The starting design is a nanobody (VHH) of 123 residues that rests all three of its CDR loops against the target, a DUF4440 domain-containing protein from Burkholderiales.

Target sequence: MPRPLNEQQAIHALYSRMHRAMVASDTRTLASMLTDDFCLVHMTGYDQPRSEWLAHIESGQMRYHNSVEEDVVVKVDGNKATLRGRNRVNADIWGARGIWPLQLDIDLTLHDGQWLMSGARASTY

Starting nanobody: QVKLEESGGGSVQAGGSLRLSCAASGHLPGTIAIGWFRQVPGKEREGVARIFFNGVFIWYADSVRDRFTISQDNAKNTVYLQMNSLKLEDTAIYYCTLLRFDRSSPSGLEYVWGQGTQVTVSS

Folding the sequences together gives this model.
Amino acid sequence: MPRPLNEQQAIHALYSRMHRAMVASDTRTLASMLTDDFCLVHMTGYDQPRSEWLAHIESGQMRYHNSVEEDVVVKVDGNKATLRGRNRVNADIWGARGIWPLQLDIDLTLHDGQWLMSGARASTY
Amino acid sequence: QVKLEESGGGSVQAGGSLRLSCAASGHLPGTIAIGWFRQVPGKEREGVARIFFNGVFIWYADSVRDRFTISQDNAKNTVYLQMNSLKLEDTAIYYCTLLRFDRSSPSGLEYVWGQGTQVTVSS
């Protein structure tokens, strides 16, 4: 039988799956990882609601071409966790095309045995 | 509401230099990009130089690359366009432009345009 993954490994795998879904424009999979009240805070200070972020991916206003993971730090505290992820992302974001050194600071909560992302803040490193 | 005030336009001989300024005021959170577009009468507006995400990404049109430099002074909320080695083809109305999030818009995005400033390059 496979050994159980620890919480840090499970959350790291969720982060990796999130990036793959972003690159695939797979908003159904992305939605399954997020709480209903999830918001993405952009480096501009704008709180982008869950529905708007997914709509911008579907429309191509936020298009992720590929993503290369460089660093992930996970901290777990009971039914809450935080993750700092650093990826180099080739993307076209509202007309800005390039390779972004993207840092995401992600909050997570445990819901019925499943970790969900409850919020994220974007910056560069 | 965001307001953009351009200055620094004028007339110059080919090979000369000008520096445009754009002061941004009002509610600036949610700003995605600020920069310059230009329009030659009878033609569509075209992008010149743009700063995205407070300097994370800077873009130039190929026609101005290596001659124009965009920069910002965050303390003054001002963006500058240094235009060197000016050519006759650079004659246009130059608009300061800001792209921001706007939930009242169907796309969630809004472009804000300044009034424009004339740049005229003569031989």
């Amino acid at each position: 039988m496979p050994r159980p993954l620890n919480e840090q490994q499970a959350i790291h795998a969720l982060y990796s799956r999130m990036h793959r879904a972003m690159v695939a424009s797979d908003t159904r999979t992305l939605a399954s990882m997020l709480t209903d009240d999830f918001c993405l805070v952009h480096m501009t200070g704008y709180d982008q609601p869950r529905s708007e972020w997914l709509a911008h991916i579907e429309s191509g206003q936020m298009r992720y071409h590929n993503s290369v993971e460089e660093d992930v730090v996970v901290k777990v505290d009971g039914n809450k966790a935080t993750l700092r992820g650093r990826n180099r992302v080739n993307a076209d974001i509202w007309g800005a095309r390039g390779i972004w050194p993207l840092q995401l600071d992600i909050d997570l909560t445990l819901h019925d045995g499943q970790w969900l992302m409850s919020g994220a803040r974007a910056s560069t490193y | 509401q965001v307001k953009l005030e351009e200055s620094g336009g004028g007339s110059v001989q080919a090979g000369g230099s000008l520096r445009l300024s754009c002061a941004a005021s009002g509610h600036l959170p949610g700003t995605i990009a600020i920069g310059w577009f230009r329009q030659v009468p009878g033609k569509e507006r075209e992008g010149v130089a743009r700063i995205f995400f407070n300097g994370v990404f800077i873009w130039y049109a190929d026609s101005v690359r290596d001659r124009f430099t965009i920069s910002q002074d965050n303390a003054k909320n001002t963006v500058y366009l240094q235009m060197n080695s000016l050519k006759l083809e650079d004659t246009a109305i130059y608009y300061c432009t800001l792209l921001r999030f706007d939930r009242s818009s169907p796309s969630g995005l809004e472009y804000v345009w300044g009034q424009g400033t004339q740049v005229t390059v003569s031989s």

All structures and binding changes described here are computed predictions, not measurements. Residues are numbered sequentially along each chain, without an antibody numbering scheme.

The binder's I32, F53, F101 and L109 gather around W94, a target loop residue. In CDR2, F53 also meets target M43, T44, I93 and W100, while F52 lies on G95 and A96, V56 on W100, and F57 on A96, R97 and W100. In CDR3, F101 reaches target H42 and Y46, and R103 lies against Y46 and P49, hydrogen bonding to Y46 and the D47 backbone. The backbone of binder S107 hydrogen bonds to target H56.

The first variant combines G to A at position 30 in CDR1 with F to P at position 57 in CDR2, and is predicted to be harmful for binding. G30 only grazes target T44 and Y46, whereas F57 covers A96, R97 and W100. The variant has no reliable pose, but proline removes an aromatic ring and restricts the backbone, either of which could contribute. The starting design is retained.

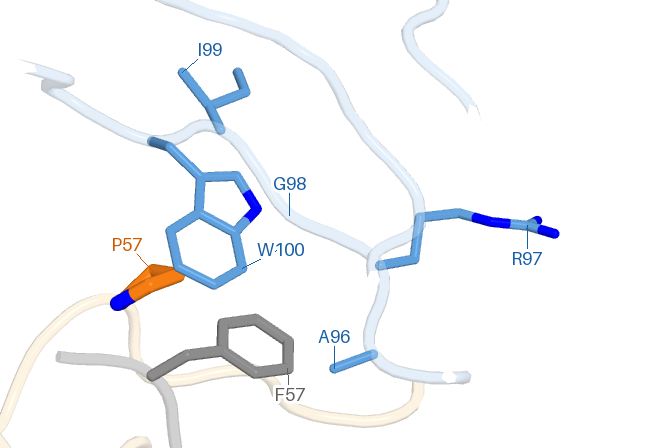
F to P at position 57 beside target A96 through W100, with the old side chain gray, the new one orange and target residues blue. In every panel, a dashed line is a polar contact in that particular model; some don't hold up in repeat predictions, and the text doesn't count them.

Changing G to Y at position 30 and T to N at position 31 helps predicted binding. Y30 now lies against target G45 and Y46, a strand surface that glycine scarcely reaches, while N31, like threonine, only brushes T44. The added ring is a plausible source of the gain, although the two substitutions are not tested separately. Both are carried forward in the best design so far.

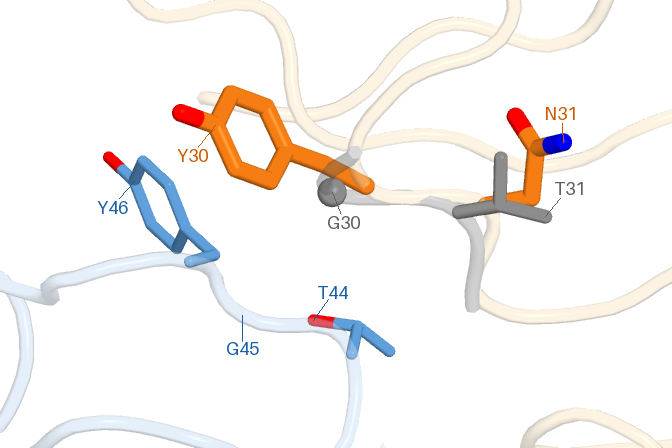
G to Y at position 30 and T to N at position 31, with target T44, G45 and Y46.

Once F to P at position 57 and F to W at position 101 are in the sequence, affinity is expected to be much lower. F57 normally rests on target A96, R97 and W100, and F101 on Y46 and W94. The new contacts are uncertain. Tryptophan may be too bulky for its site, compounding the loss of the ring at position 57.

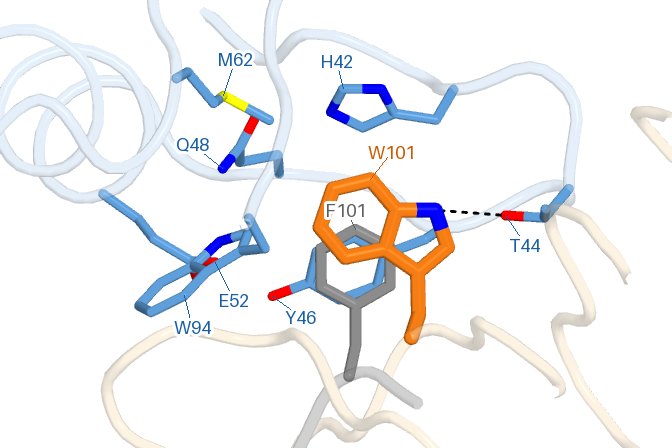
F to W at position 101, among target residues including H42, T44, Y46 and W94.

Against the best design so far, R to P at position 103 is computed to be negative for binding. In that design, the long arginine side chain runs along target Y46 and P49. The variant cannot be placed reliably, but proline would shorten this reach and could also bend CDR3.

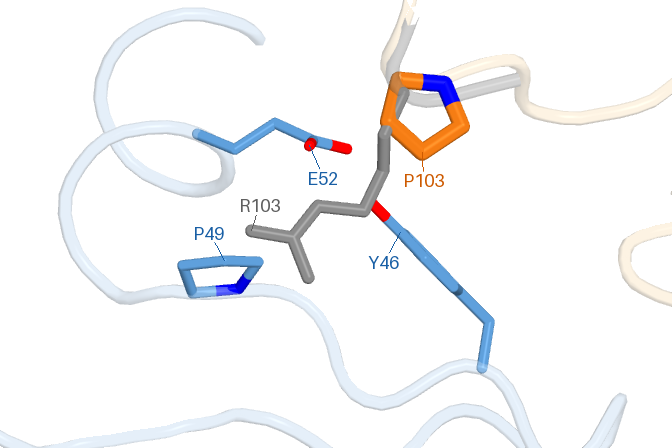
R to P at position 103, laid onto the earlier design's pose near target Y46, P49 and E52.

With I to V at position 32 and L to I at position 99, engagement with the target is predicted to fade sharply. I32 in CDR1 presses on target W94, which L99 in CDR3 only skims. No dependable pose emerges, and these contacts alone do not explain so large a loss from conservative substitutions. Removing a methyl group and moving a branch point may disturb a close fit around W94.

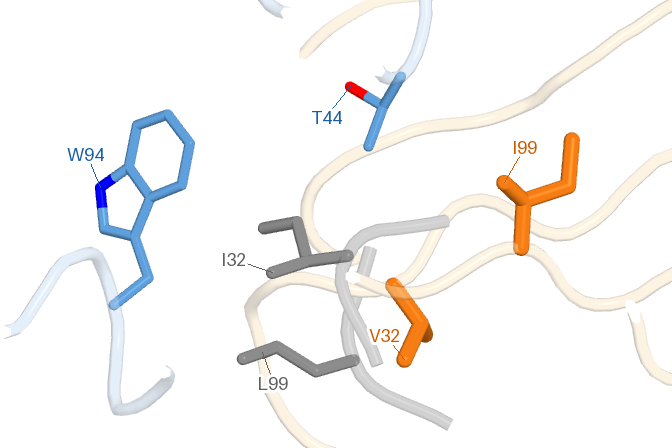
I to V at position 32 and L to I at position 99, with target T44 and W94.

For modelled binding, F to R at position 52 together with F to W at position 57 is very harmful. The two CDR2 phenylalanines cover target G95, A96, R97 and W100 between them, and where their replacements sit is unresolved. Arginine brings a charge that is costly to bury and tryptophan needs more room, so either could spoil the fit.

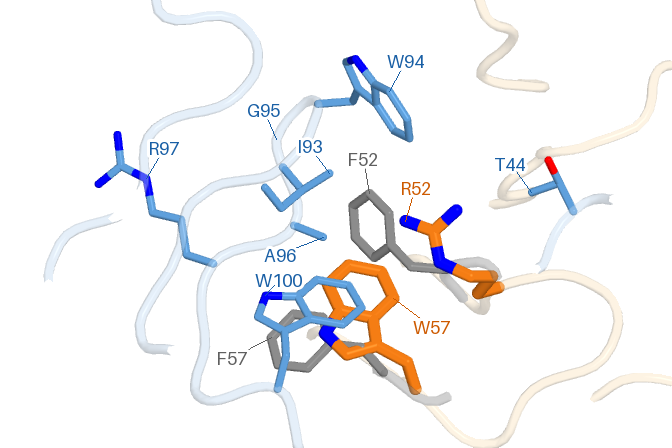
F to R at position 52 and F to W at position 57, laid onto the earlier design's pose near target G95, A96, R97 and W100.

Pairing F to L at position 53 with R to L at position 103 hurts predicted binding badly. F53 bridges target T44, I93, W94 and W100, while R103 lies on Y46 and P49. The model gives no trustworthy arrangement for the variant. Leucine is hydrophobic, but may lack both the broad face of the ring and the reach of arginine.

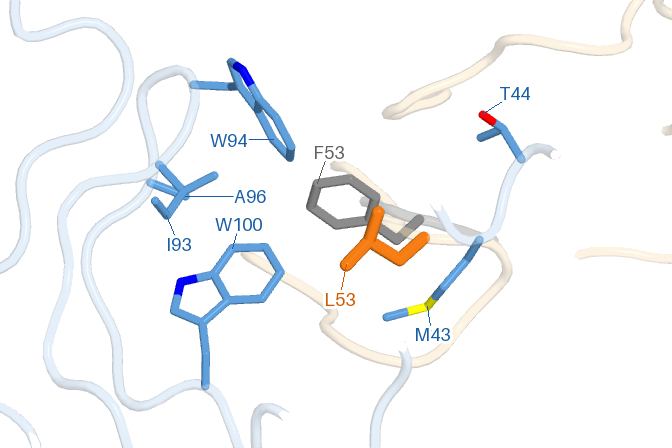
F to L at position 53, with target M43, T44, I93, W94, A96 and W100.

When F to V at position 53 accompanies R to L at position 103, expected affinity is again much lower. The same contacts are at stake, and the new ones are again unknown. Valine is smaller than leucine and seems even less able to span target W94 and W100, though the shared substitution at position 103 prevents assigning either loss to position 53 alone.

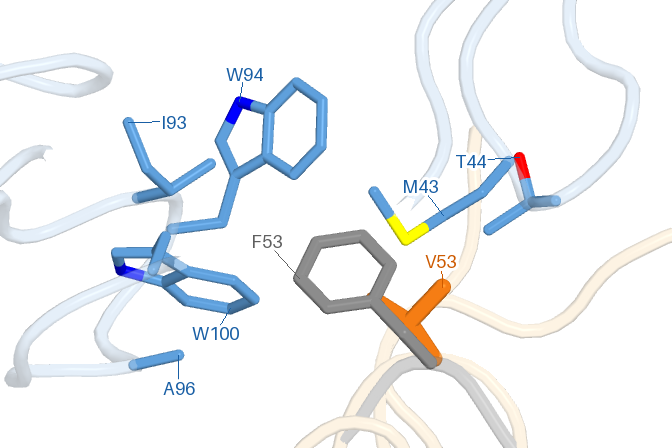
F to V at position 53, laid onto the earlier design's pose near target T44, I93, W94 and W100.

For R to I at position 103 alone, the computed outcome is negative for binding. Isoleucine could in principle take over the nonpolar contact with target Y46 and P49, but the variant has no settled pose. Taken with the proline result, this suggests that the site benefits from arginine's length, flexibility or polar tip.

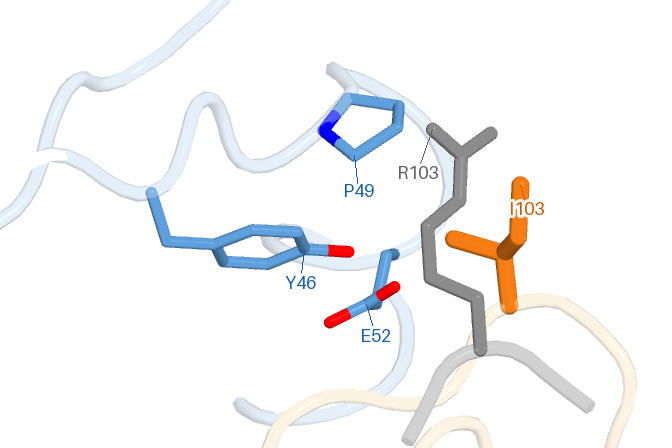
R to I at position 103, with target Y46, P49 and E52.

The variant with F to G at position 101 is predicted to engage the target far more weakly. Glycine removes the whole side chain that meets target Y46 and W94. Although the resulting geometry is uncertain, an unfilled space and a more flexible CDR3 are both reasonable explanations.

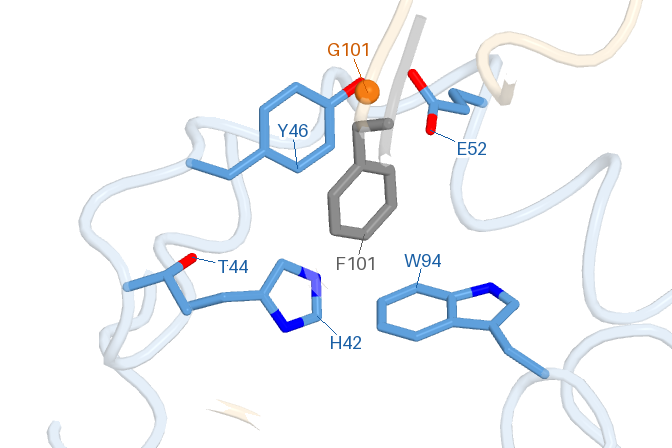
F to G at position 101, with target H42, T44, Y46, E52 and W94.

Combining V to L at position 56 with F to I at position 101 is very harmful to predicted binding. V56 sits against target W100 and F101 against Y46 and W94, and neither replacement can be located with confidence. Leucine may crowd the CDR2 contact, or isoleucine, which branches close to the backbone, may fit poorly where the flat ring lay.

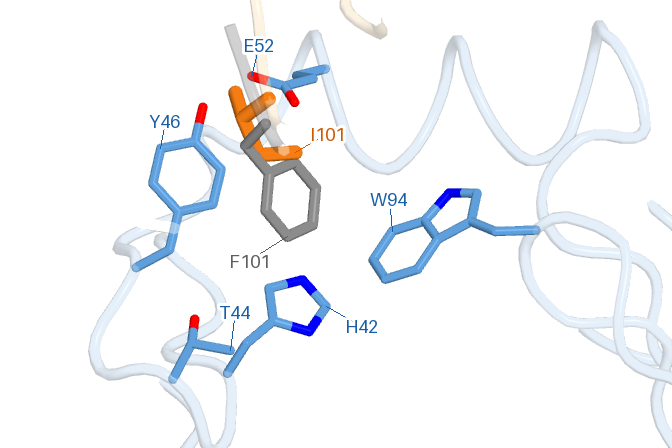
F to I at position 101, with target H42, T44, Y46, E52 and W94.

Changing I to A at position 32 and F to V at position 53 greatly hurts modelled binding. Both original residues touch target W94, and F53 also reaches T44, I93 and W100. There is no clear pose to inspect, but shrinking both side chains probably strips away much of the cover around W94.

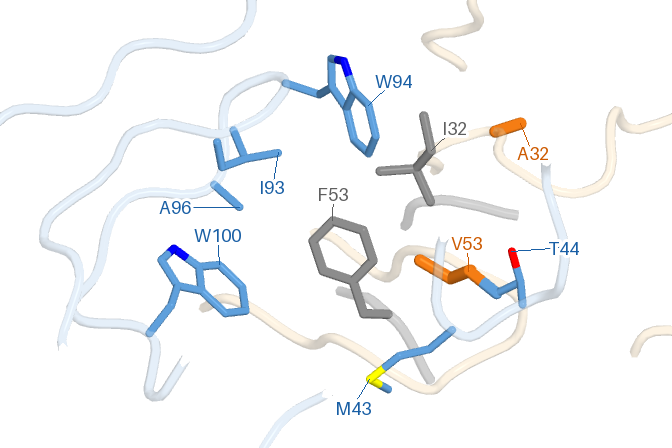
F to V at position 53 and I to A at position 32, near target T44, I93, W94 and W100.

Once Y to F at position 30 is in the sequence, affinity is expected to be higher. Phenylalanine keeps the contacts with target G45 and Y46, while elsewhere binder F57 loses its contact with target R97. The contacts therefore do not explain the gain. One possibility is that the ring does the useful packing and the tyrosine hydroxyl is costly to remove from water. F30 joins N31 in the best design so far.

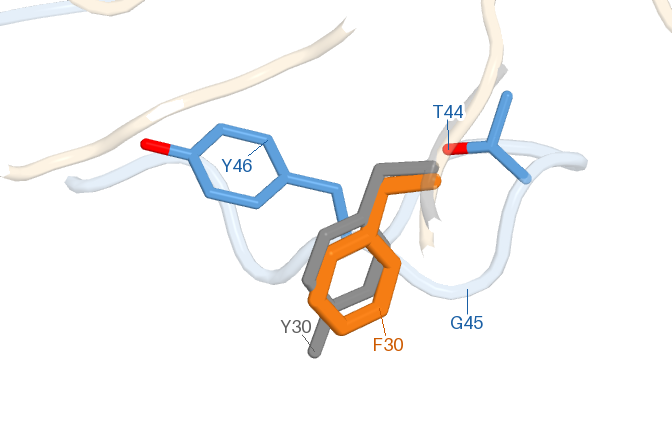
Y to F at position 30, with target T44, G45 and Y46.

Compared with this design, F to L at position 53 plus F to Y at position 101 is computed to be strongly negative for binding. Here F53 contacts target T44, W94, A96 and W100, and F101 contacts H42, Y46 and W94. The variant's placement is uncertain. The loss could reflect the missing CDR2 ring, a poorly accommodated hydroxyl in CDR3, or both.

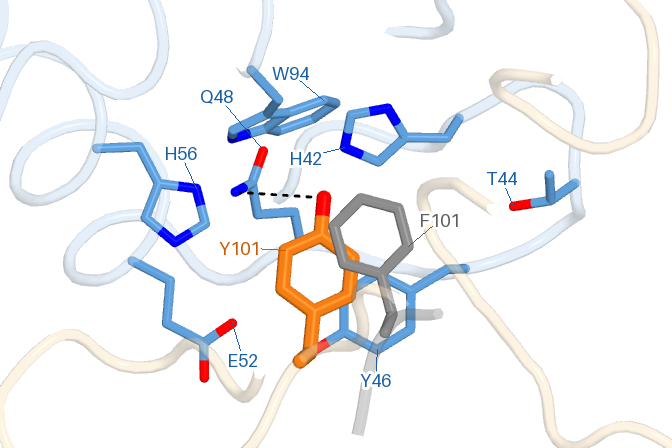
F to Y at position 101, among target residues including H42, T44, Y46 and W94.

With F to L at position 101 alone, predicted engagement fades steeply. Leucine replaces the ring lying against target H42, Y46 and W94, and no reliable pose results. Since leucine is also nonpolar, hydrophobicity by itself appears insufficient here, and side-chain shape may matter.

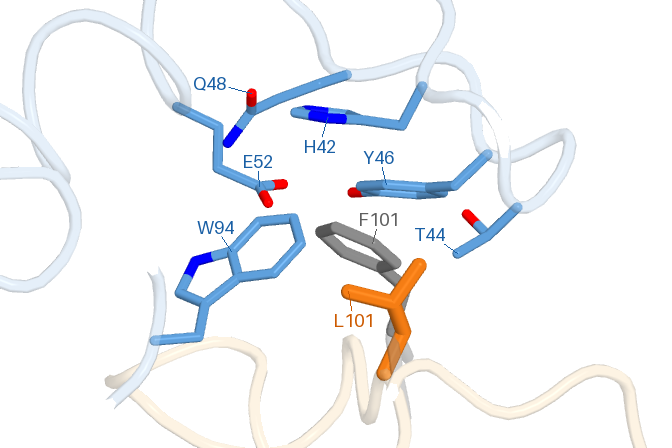
F to L at position 101, among target residues including H42, T44, Y46 and W94.

For predicted binding, N to T at position 31 together with F to Q at position 101 is highly beneficial. The restored T31 only brushes target T44, as asparagine does. Q101 gives up the contact with target H42, but stays against Y46 and W94 and adds a hydrogen bond to T44. Binder L109 also regains contact with target W94. Glutamine's flat amide may preserve some of the ring's packing while offering T44 a polar partner, which leucine cannot do. This points toward position 101, although neither substitution is isolated. Both enter the best design so far.

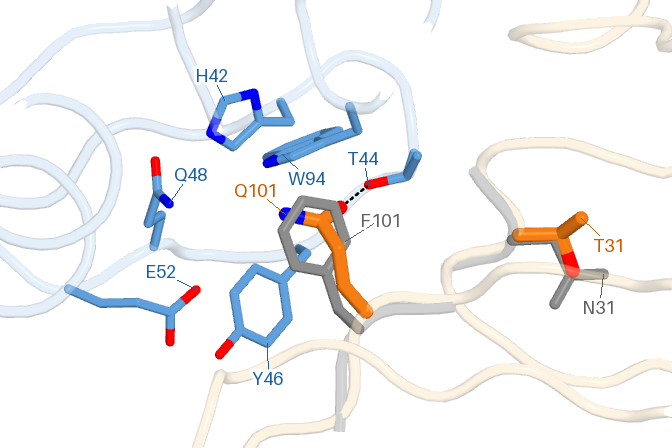
F to Q at position 101 and N to T at position 31, near target H42, T44, Y46 and W94.

The F to Q substitution at position 30 hurts predicted binding. F30 spreads across target T44, G45 and Y46, whereas Q30 touches only Y46. Glutamine gains no hydrogen bond here to offset the smaller footprint, which suggests that this surface is better served by a nonpolar ring. F30 is retained.

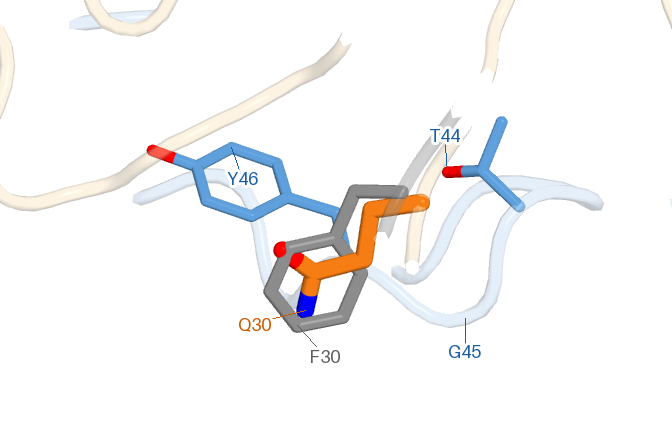
F to Q at position 30, with target T44, G45 and Y46.

The best design overall is therefore the variant carrying F30, T31 and Q101. It differs from the start by G to F at position 30 and F to Q at position 101, and is predicted to bind far better, with a confidently modelled interface.

Final nanobody: QVKLEESGGGSVQAGGSLRLSCAASGHLPFTIAIGWFRQVPGKEREGVARIFFNGVFIWYADSVRDRFTISQDNAKNTVYLQMNSLKLEDTAIYYCTLLRQDRSSPSGLEYVWGQGTQVTVSS

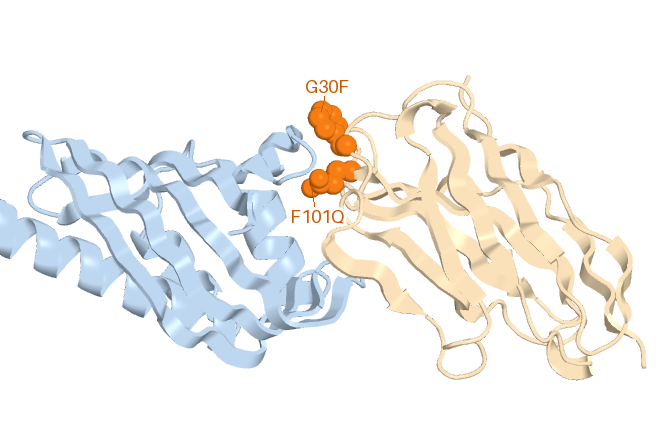
The whole final complex, with the target pale blue, the binder pale orange and the side chains that differ from the start as orange spheres.

The predictions favor a binder that closely surrounds target W94 and covers the stretch from T44 to Y46. Binder I32, F53, Q101 and L109 enclose W94, while F52, F53 and F57 lay aromatic rings along the target from G95 to W100. The case for keeping I32 and these CDR2 phenylalanines rests on their contacts and on paired substitutions, so their individual contributions remain uncertain. Binder position 30 does best with an aromatic ring, and phenylalanine is preferred to tyrosine. At position 101, the favored design has glutamine, which can both pack against target Y46 and W94 and hydrogen bond to T44. Position 103 favors arginine, which in the final complex lies along target Y46 and P49 and hydrogen bonds to the D47 backbone, while the binder's S107 backbone holds target H56.

The same predictions argue against shrinking the hydrophobic side chains around target W94, replacing the CDR2 rings, or exchanging binder R103 for proline or a branched aliphatic residue. At position 101, glycine and leucine are strongly disfavored, and isoleucine, tyrosine and tryptophan appear only in pairs that fare much worse. Chemical similarity is thus a poor guide on this surface, and a polar replacement for a ring looks most promising where it keeps the main packing and finds a hydrogen-bond partner.